# Reading a nanobody's interface with PqqD

The surface this nanobody covers on coenzyme PQQ synthesis protein D (PqqD), from Bacillales, spans a lysine-rich stretch near the N-terminus, a helix near the C-terminus, and neighbouring strands and loops. What side chains suit such a surface?

Target sequence: MIRRKKNLLEMVPVLKDNLKIDHENQRLIVPRTNLIERFSVRFLKQPSERKIQLDDLGFFVIRHIDGKSTVLELANVVETKLGDKASPVLERLVTFLSILESYDWLKWKEK

Starting nanobody: EVQLVESGGGLVKPGGSLRLSCAASGFSVSSRIMAWFRQAPGKEREFVSAITARGFTFYADSVKGRFTISRDNAKNSLYLQMNSLRAEDTAVYYCAAPALSINNPEFAYWGQGTLVTVSS

Every structure and outcome here comes from comparing computed models, and none is measured. Residues are numbered sequentially along each chain, without an antibody numbering scheme.

## 1. P105D

Can the P105D variant out-bind the starting design in the model?

Prediction: No, it falls far short. In CDR3, P105 rests against target T95 and F96. The aspartate variant cannot be placed reliably, so we can only infer that a charge suits this largely nonpolar spot poorly.

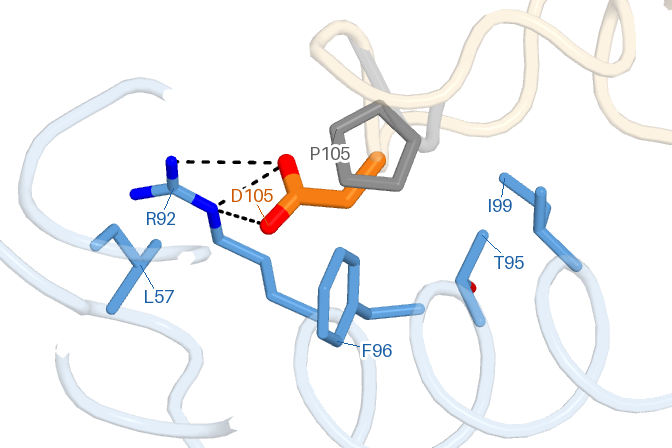
P105D near target T95 and F96, with the old side chain gray, the new one orange and target residues blue. Throughout, dashed lines are the polar contacts of just the one model drawn; the description keeps to bonds found in a majority of the models.

## 2. P105I

Suppose a colleague expects P105I to weaken binding. Does the model agree?

Prediction: Yes, it does. Isoleucine is nonpolar, yet this variant's placement is also uncertain. Proline's compact ring or its restraint on the loop may matter beside target T95 and F96. The starting design remains the current lead.

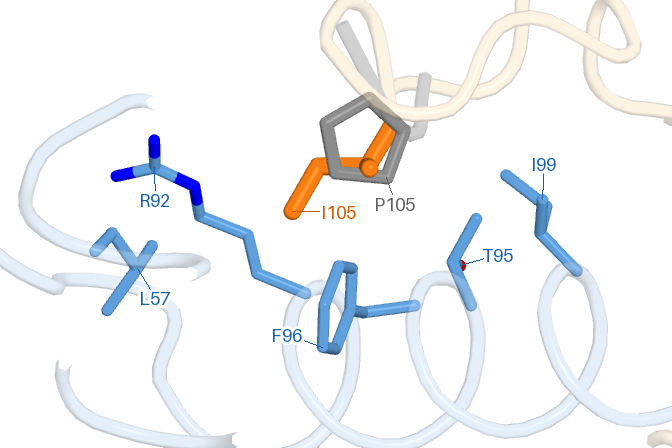
P105I with target R92, T95 and F96.

## 3. S101Q

How does S101Q affect modelled recognition of the target?

Prediction: Recognition looks essentially the same. Either side chain at this CDR3 position only grazes target I99. Binder N104 gains a backbone hydrogen bond to target D55 without evident benefit, and serine stays.

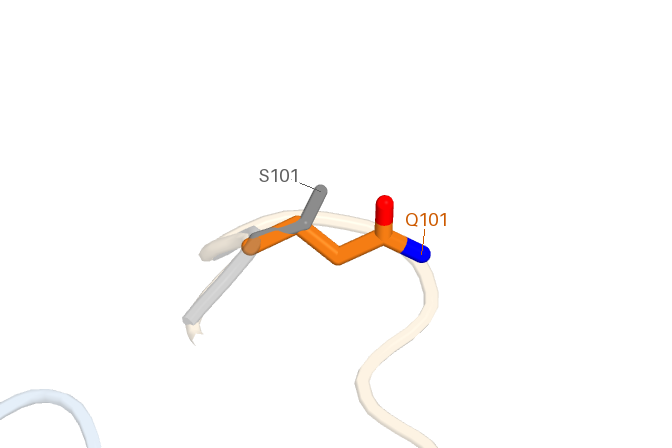
S101Q, with no target residue near enough to draw.

## 4. F58L

Is F58L a predicted upgrade over the current lead?

Prediction: Yes, it is an upgrade, and it carries forward. In CDR2, leucine meets target L9, L90 and V94, just as phenylalanine does. With the partners unchanged, the smaller, branched side chain presumably fits this aliphatic patch more comfortably.

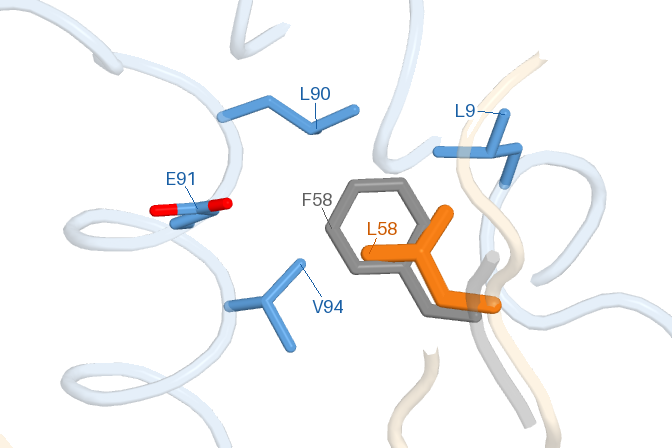
F58L among target L9, L90, E91 and V94.

## 5. I33D and G55F

Can I33D with G55F beat the current lead in predicted binding?

Prediction: No, the pair does far worse. In the lead, I33 of CDR1 lies against target S98, while G55 of CDR2 skims target K5 and K6. The variant has no dependable placement. A buried charge or crowding at the glycine could be responsible, but the changes are not tested separately.

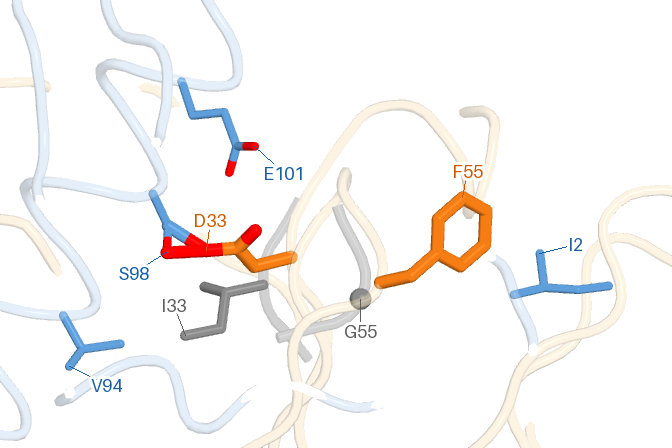
I33D and G55F with target I2, V94, S98 and E101.

## 6. F56W

Is it true that F56W is predicted to bind more poorly than the current lead?

Prediction: Yes, it is. In CDR2, tryptophan keeps phenylalanine's contacts with target K6, L8, M11 and W108, but binder L58 loses target L90. The larger ring may push the loop out of its preferred fit.

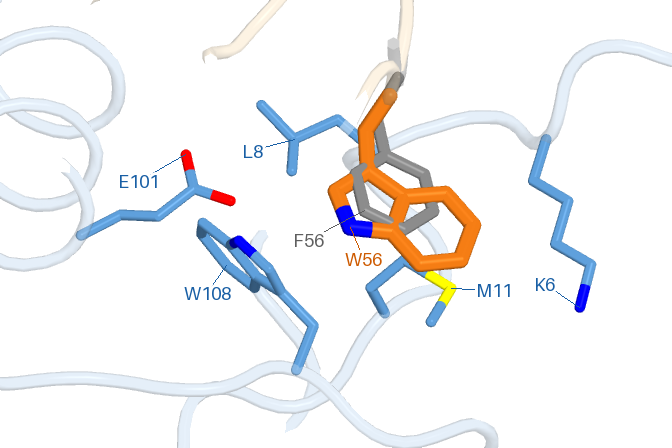
F56W beside target K6, L8, M11 and W108.

## 7. I51D and F56L

What do I51D and F56L together do to computed recognition?

Prediction: Recognition improves, and both CDR2 changes enter the current lead. Where I51 simply leans on target K5, D51 forms a salt bridge with it. L56 retains target K6, L8, M11 and W108, although binder L100 loses its packing with target S102. Charge pairing and reduced bulk are both plausible benefits, and neither can take sole credit.

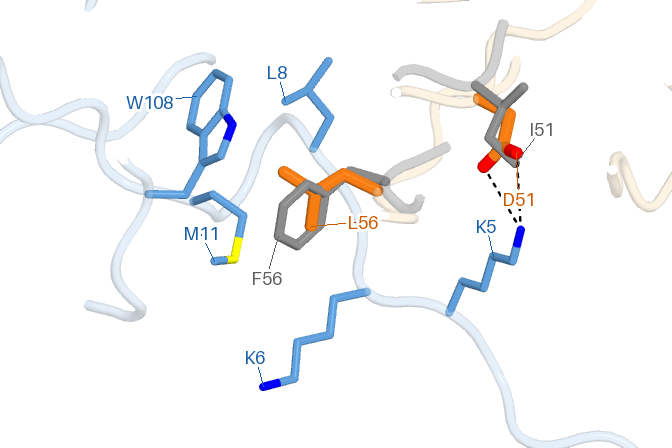
I51D and F56L with target K5, K6, L8, M11 and W108.

## 8. S101D

Does the model count S101D as an upgrade for binding?

Prediction: Yes, and this variant becomes the current lead. Aspartate, like serine, hardly reaches target I99, so the effect is probably indirect. Binder R54, L100 and I102 gain packing with target W108, S102 and I99, respectively. Meanwhile, R54 loses a salt bridge to target E101, and binder L58 and N103 lose packing with target L90 and D55.

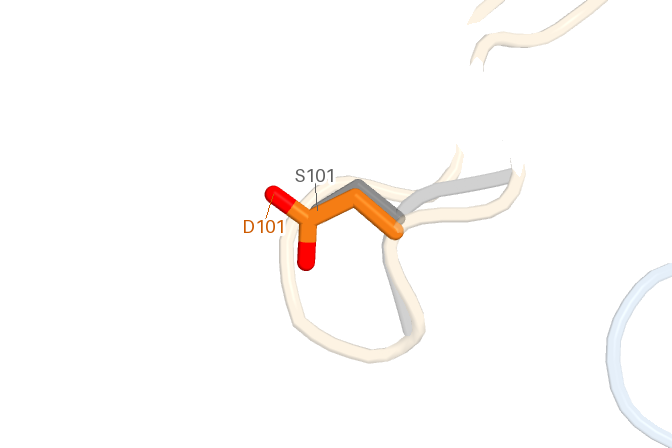
S101D, with no target residue within drawing range.

## 9. L56I

Can L56I out-bind the current lead in the calculation?

Prediction: No, it ties, so leucine stays. Isoleucine holds target L8, M11 and W108 but releases K6. Binder T52 and the backbone of A53 gain hydrogen bonds to target E101, while binder R54 approaches the similarly charged target K16. These effects may cancel.

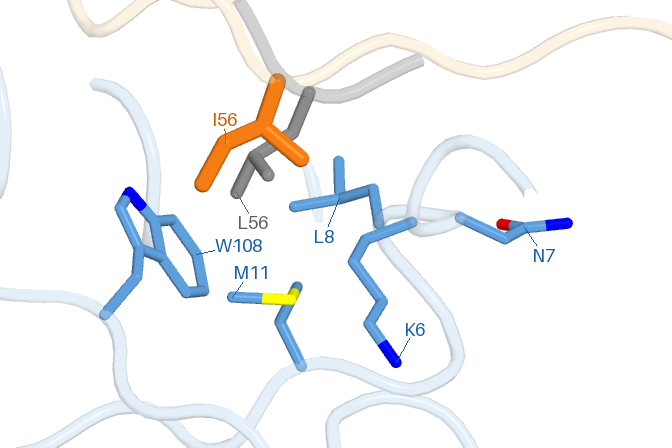
L56I near target K6, L8, M11 and W108.

## 10. P98D

A colleague suspects that P98D lowers predicted affinity. Is that so?

Prediction: Yes, by a wide margin. P98 in CDR3 sits against target T95, whereas aspartate only brushes T95 and I99. Binder I33 picks up target T95, but binder R54, L100 and I102 lose target W108, S102 and L54, respectively. Such scattered losses suggest that the proline helps organise the interface.

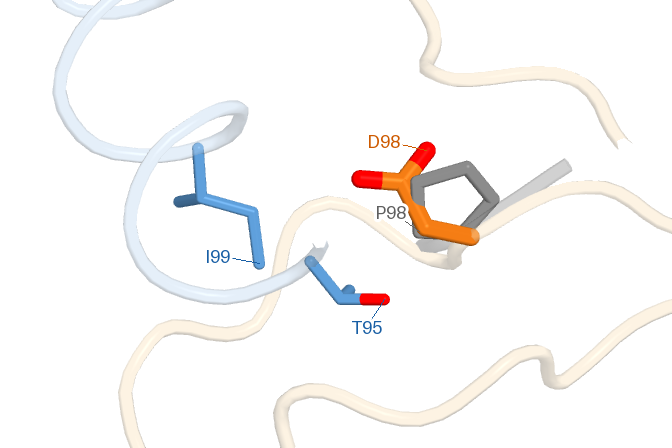
P98D beside target T95 and I99.

## 11. G55M and L56V

How does modelled recognition respond to G55M with L56V?

Prediction: Recognition suffers. In CDR2, M55 settles against target K5, while V56 keeps target L8 and W108 but loses K6 and M11. New contacts from binder T52, L58 and I69 to target E101, L8 and K5 do not compensate. Valine may be too short, or the loop may need glycine; this trial cannot tell us which.

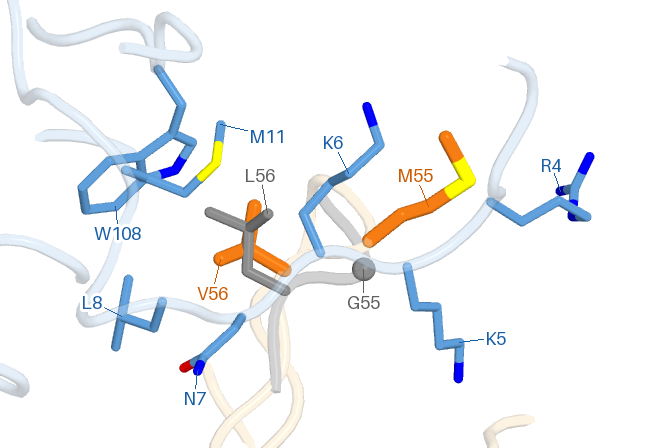
G55M and L56V with target K5, K6, L8, M11 and W108.

## 12. S31Q

Is S31Q a step up in expected binding?

Prediction: No, it is a sideways move and is not kept. This CDR1 residue hydrogen-bonds to target S102 through its backbone, which glutamine supplies as readily as serine. That probably explains the tie.

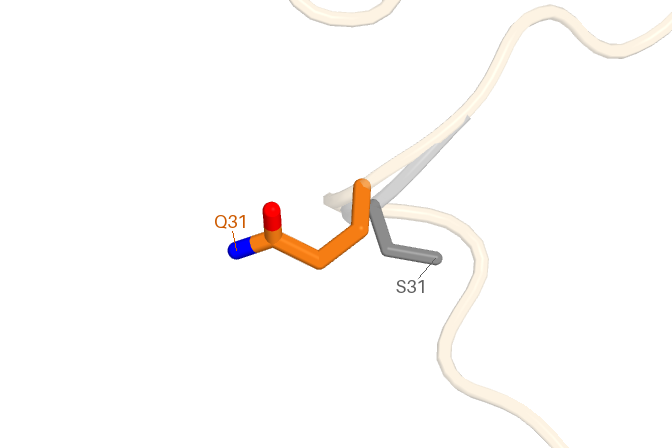
S31Q, with no target residue close enough to show.

## 13. R32N

Can R32N surpass the current lead in computed binding?

Prediction: No, it falls short. Both residues make only glancing contact with target S102 from CDR1. However, binder S31 loses its hydrogen bond to that serine, and binder L100 loses its packing there. Although binder R54 and L58 regain target E101 and L90, the result suggests that R32 supports its neighbours.

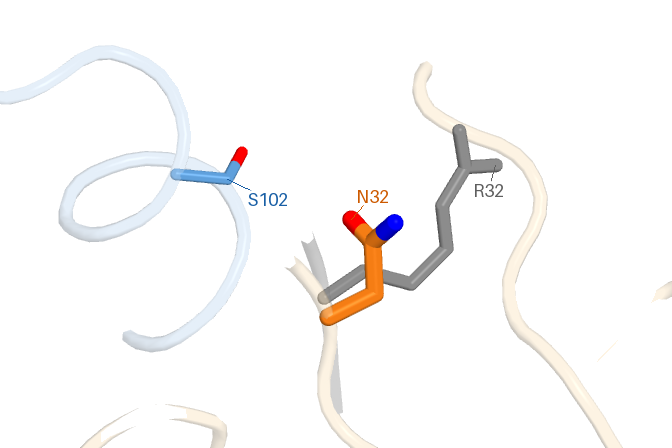
R32N near target S102.

## 14. T52D

Would the model back a colleague who says T52D binds more weakly?

Prediction: Yes, it would. T52 in CDR2 touches target L8. Aspartate trades that for a hydrogen bond to target W108 and sits near target E101, where repulsion is a likely cost. Binder R54 exchanges packing with W108 for a salt bridge to E101, and binder I102 gains target W105, without rescuing the variant.

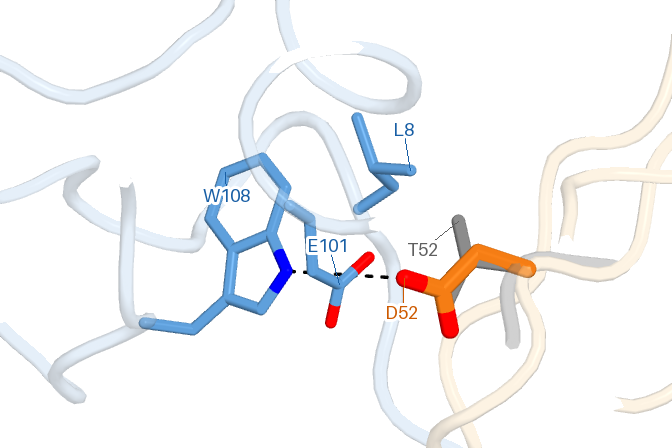
T52D among target L8, E101 and W108.

## 15. L56E

What effect does L56E have on predicted recognition?

Prediction: Recognition suffers badly. Glutamate still reaches target L8 and M11 but loses K6 and W108. A carboxylate is costly to pull out of water, and this mostly hydrophobic patch probably offers little in return.

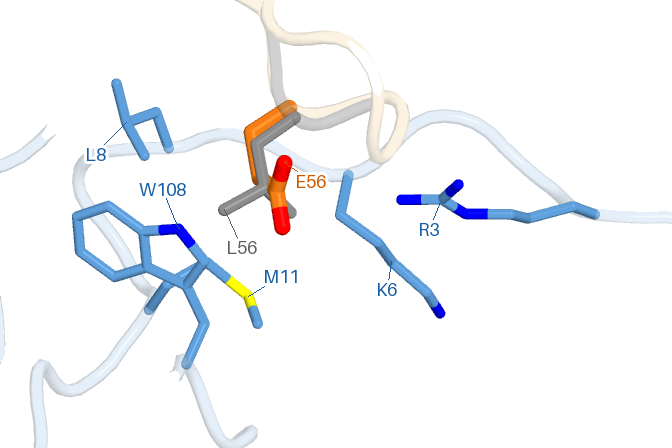
L56E with target K6, L8, M11 and W108.

## 16. I102V

Is I102V an upgrade in modelled binding?

Prediction: No, it comes out level, and isoleucine stays. In CDR3, valine keeps target L54 and I99 but gives up target F96 and L100, while binder N103 gains packing with target D55. The extra reach appears dispensable.

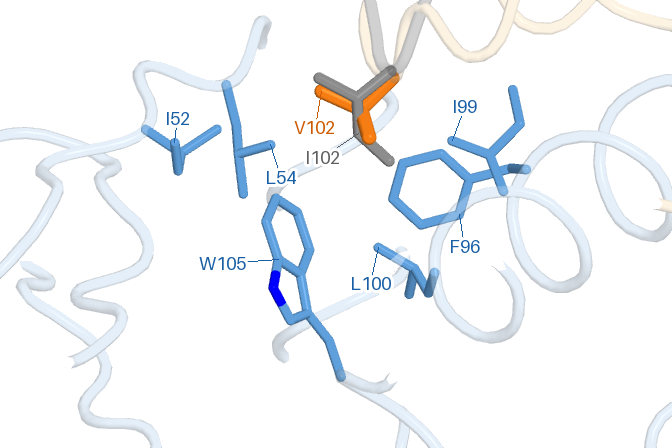
I102V among target L54, F96, I99 and L100.

## What does this target want?

The best design of the series carries I51D, F56L, F58L and S101D. It is predicted to bind far better than the start, with moderate confidence in the modelled interface.

Final nanobody: EVQLVESGGGLVKPGGSLRLSCAASGFSVSSRIMAWFRQAPGKEREFVSADTARGLTLYADSVKGRFTISRDNAKNSLYLQMNSLRAEDTAVYYCAAPALDINNPEFAYWGQGTLVTVSS

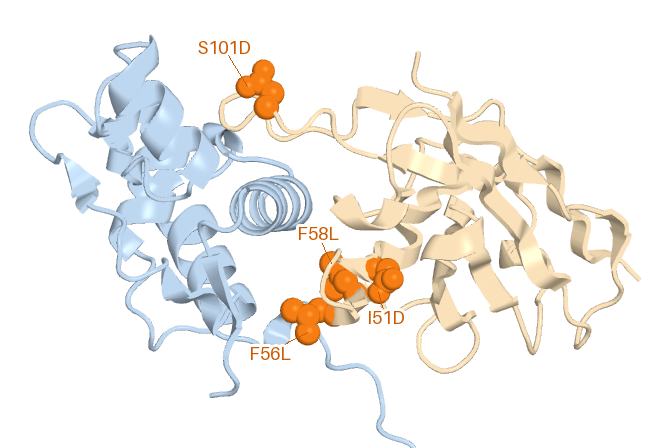
The final complex, with the target pale blue, the binder pale orange and side chains that differ from the start as orange spheres.

In CDR2, the predictions favor medium-sized aliphatic side chains: leucine at 58 against target L9, and leucine or isoleucine at 56 against target L8, M11 and W108. Binder T57 pairs its backbone with target K6 and L8. Binder D51 complements target K5, though it is tested only alongside F56L.

In CDR3, they favor prolines at 98 and 105 against the target helix around T95, isoleucine or valine at 102 facing target L54 and I99, and aspartate at the peripheral position 101. In CDR1, position 31 accepts serine or glutamine, while 32 prefers arginine to asparagine.

They disfavor tryptophan at binder position 56 and acidic residues at 52, 56, 98 and 105. Keeping binder I33 and G55 is prudent, although that evidence comes only from paired changes. Overall, the predictions favor snug nonpolar packing, with added negative charge placed beside an opposite charge or at the edge of the interface.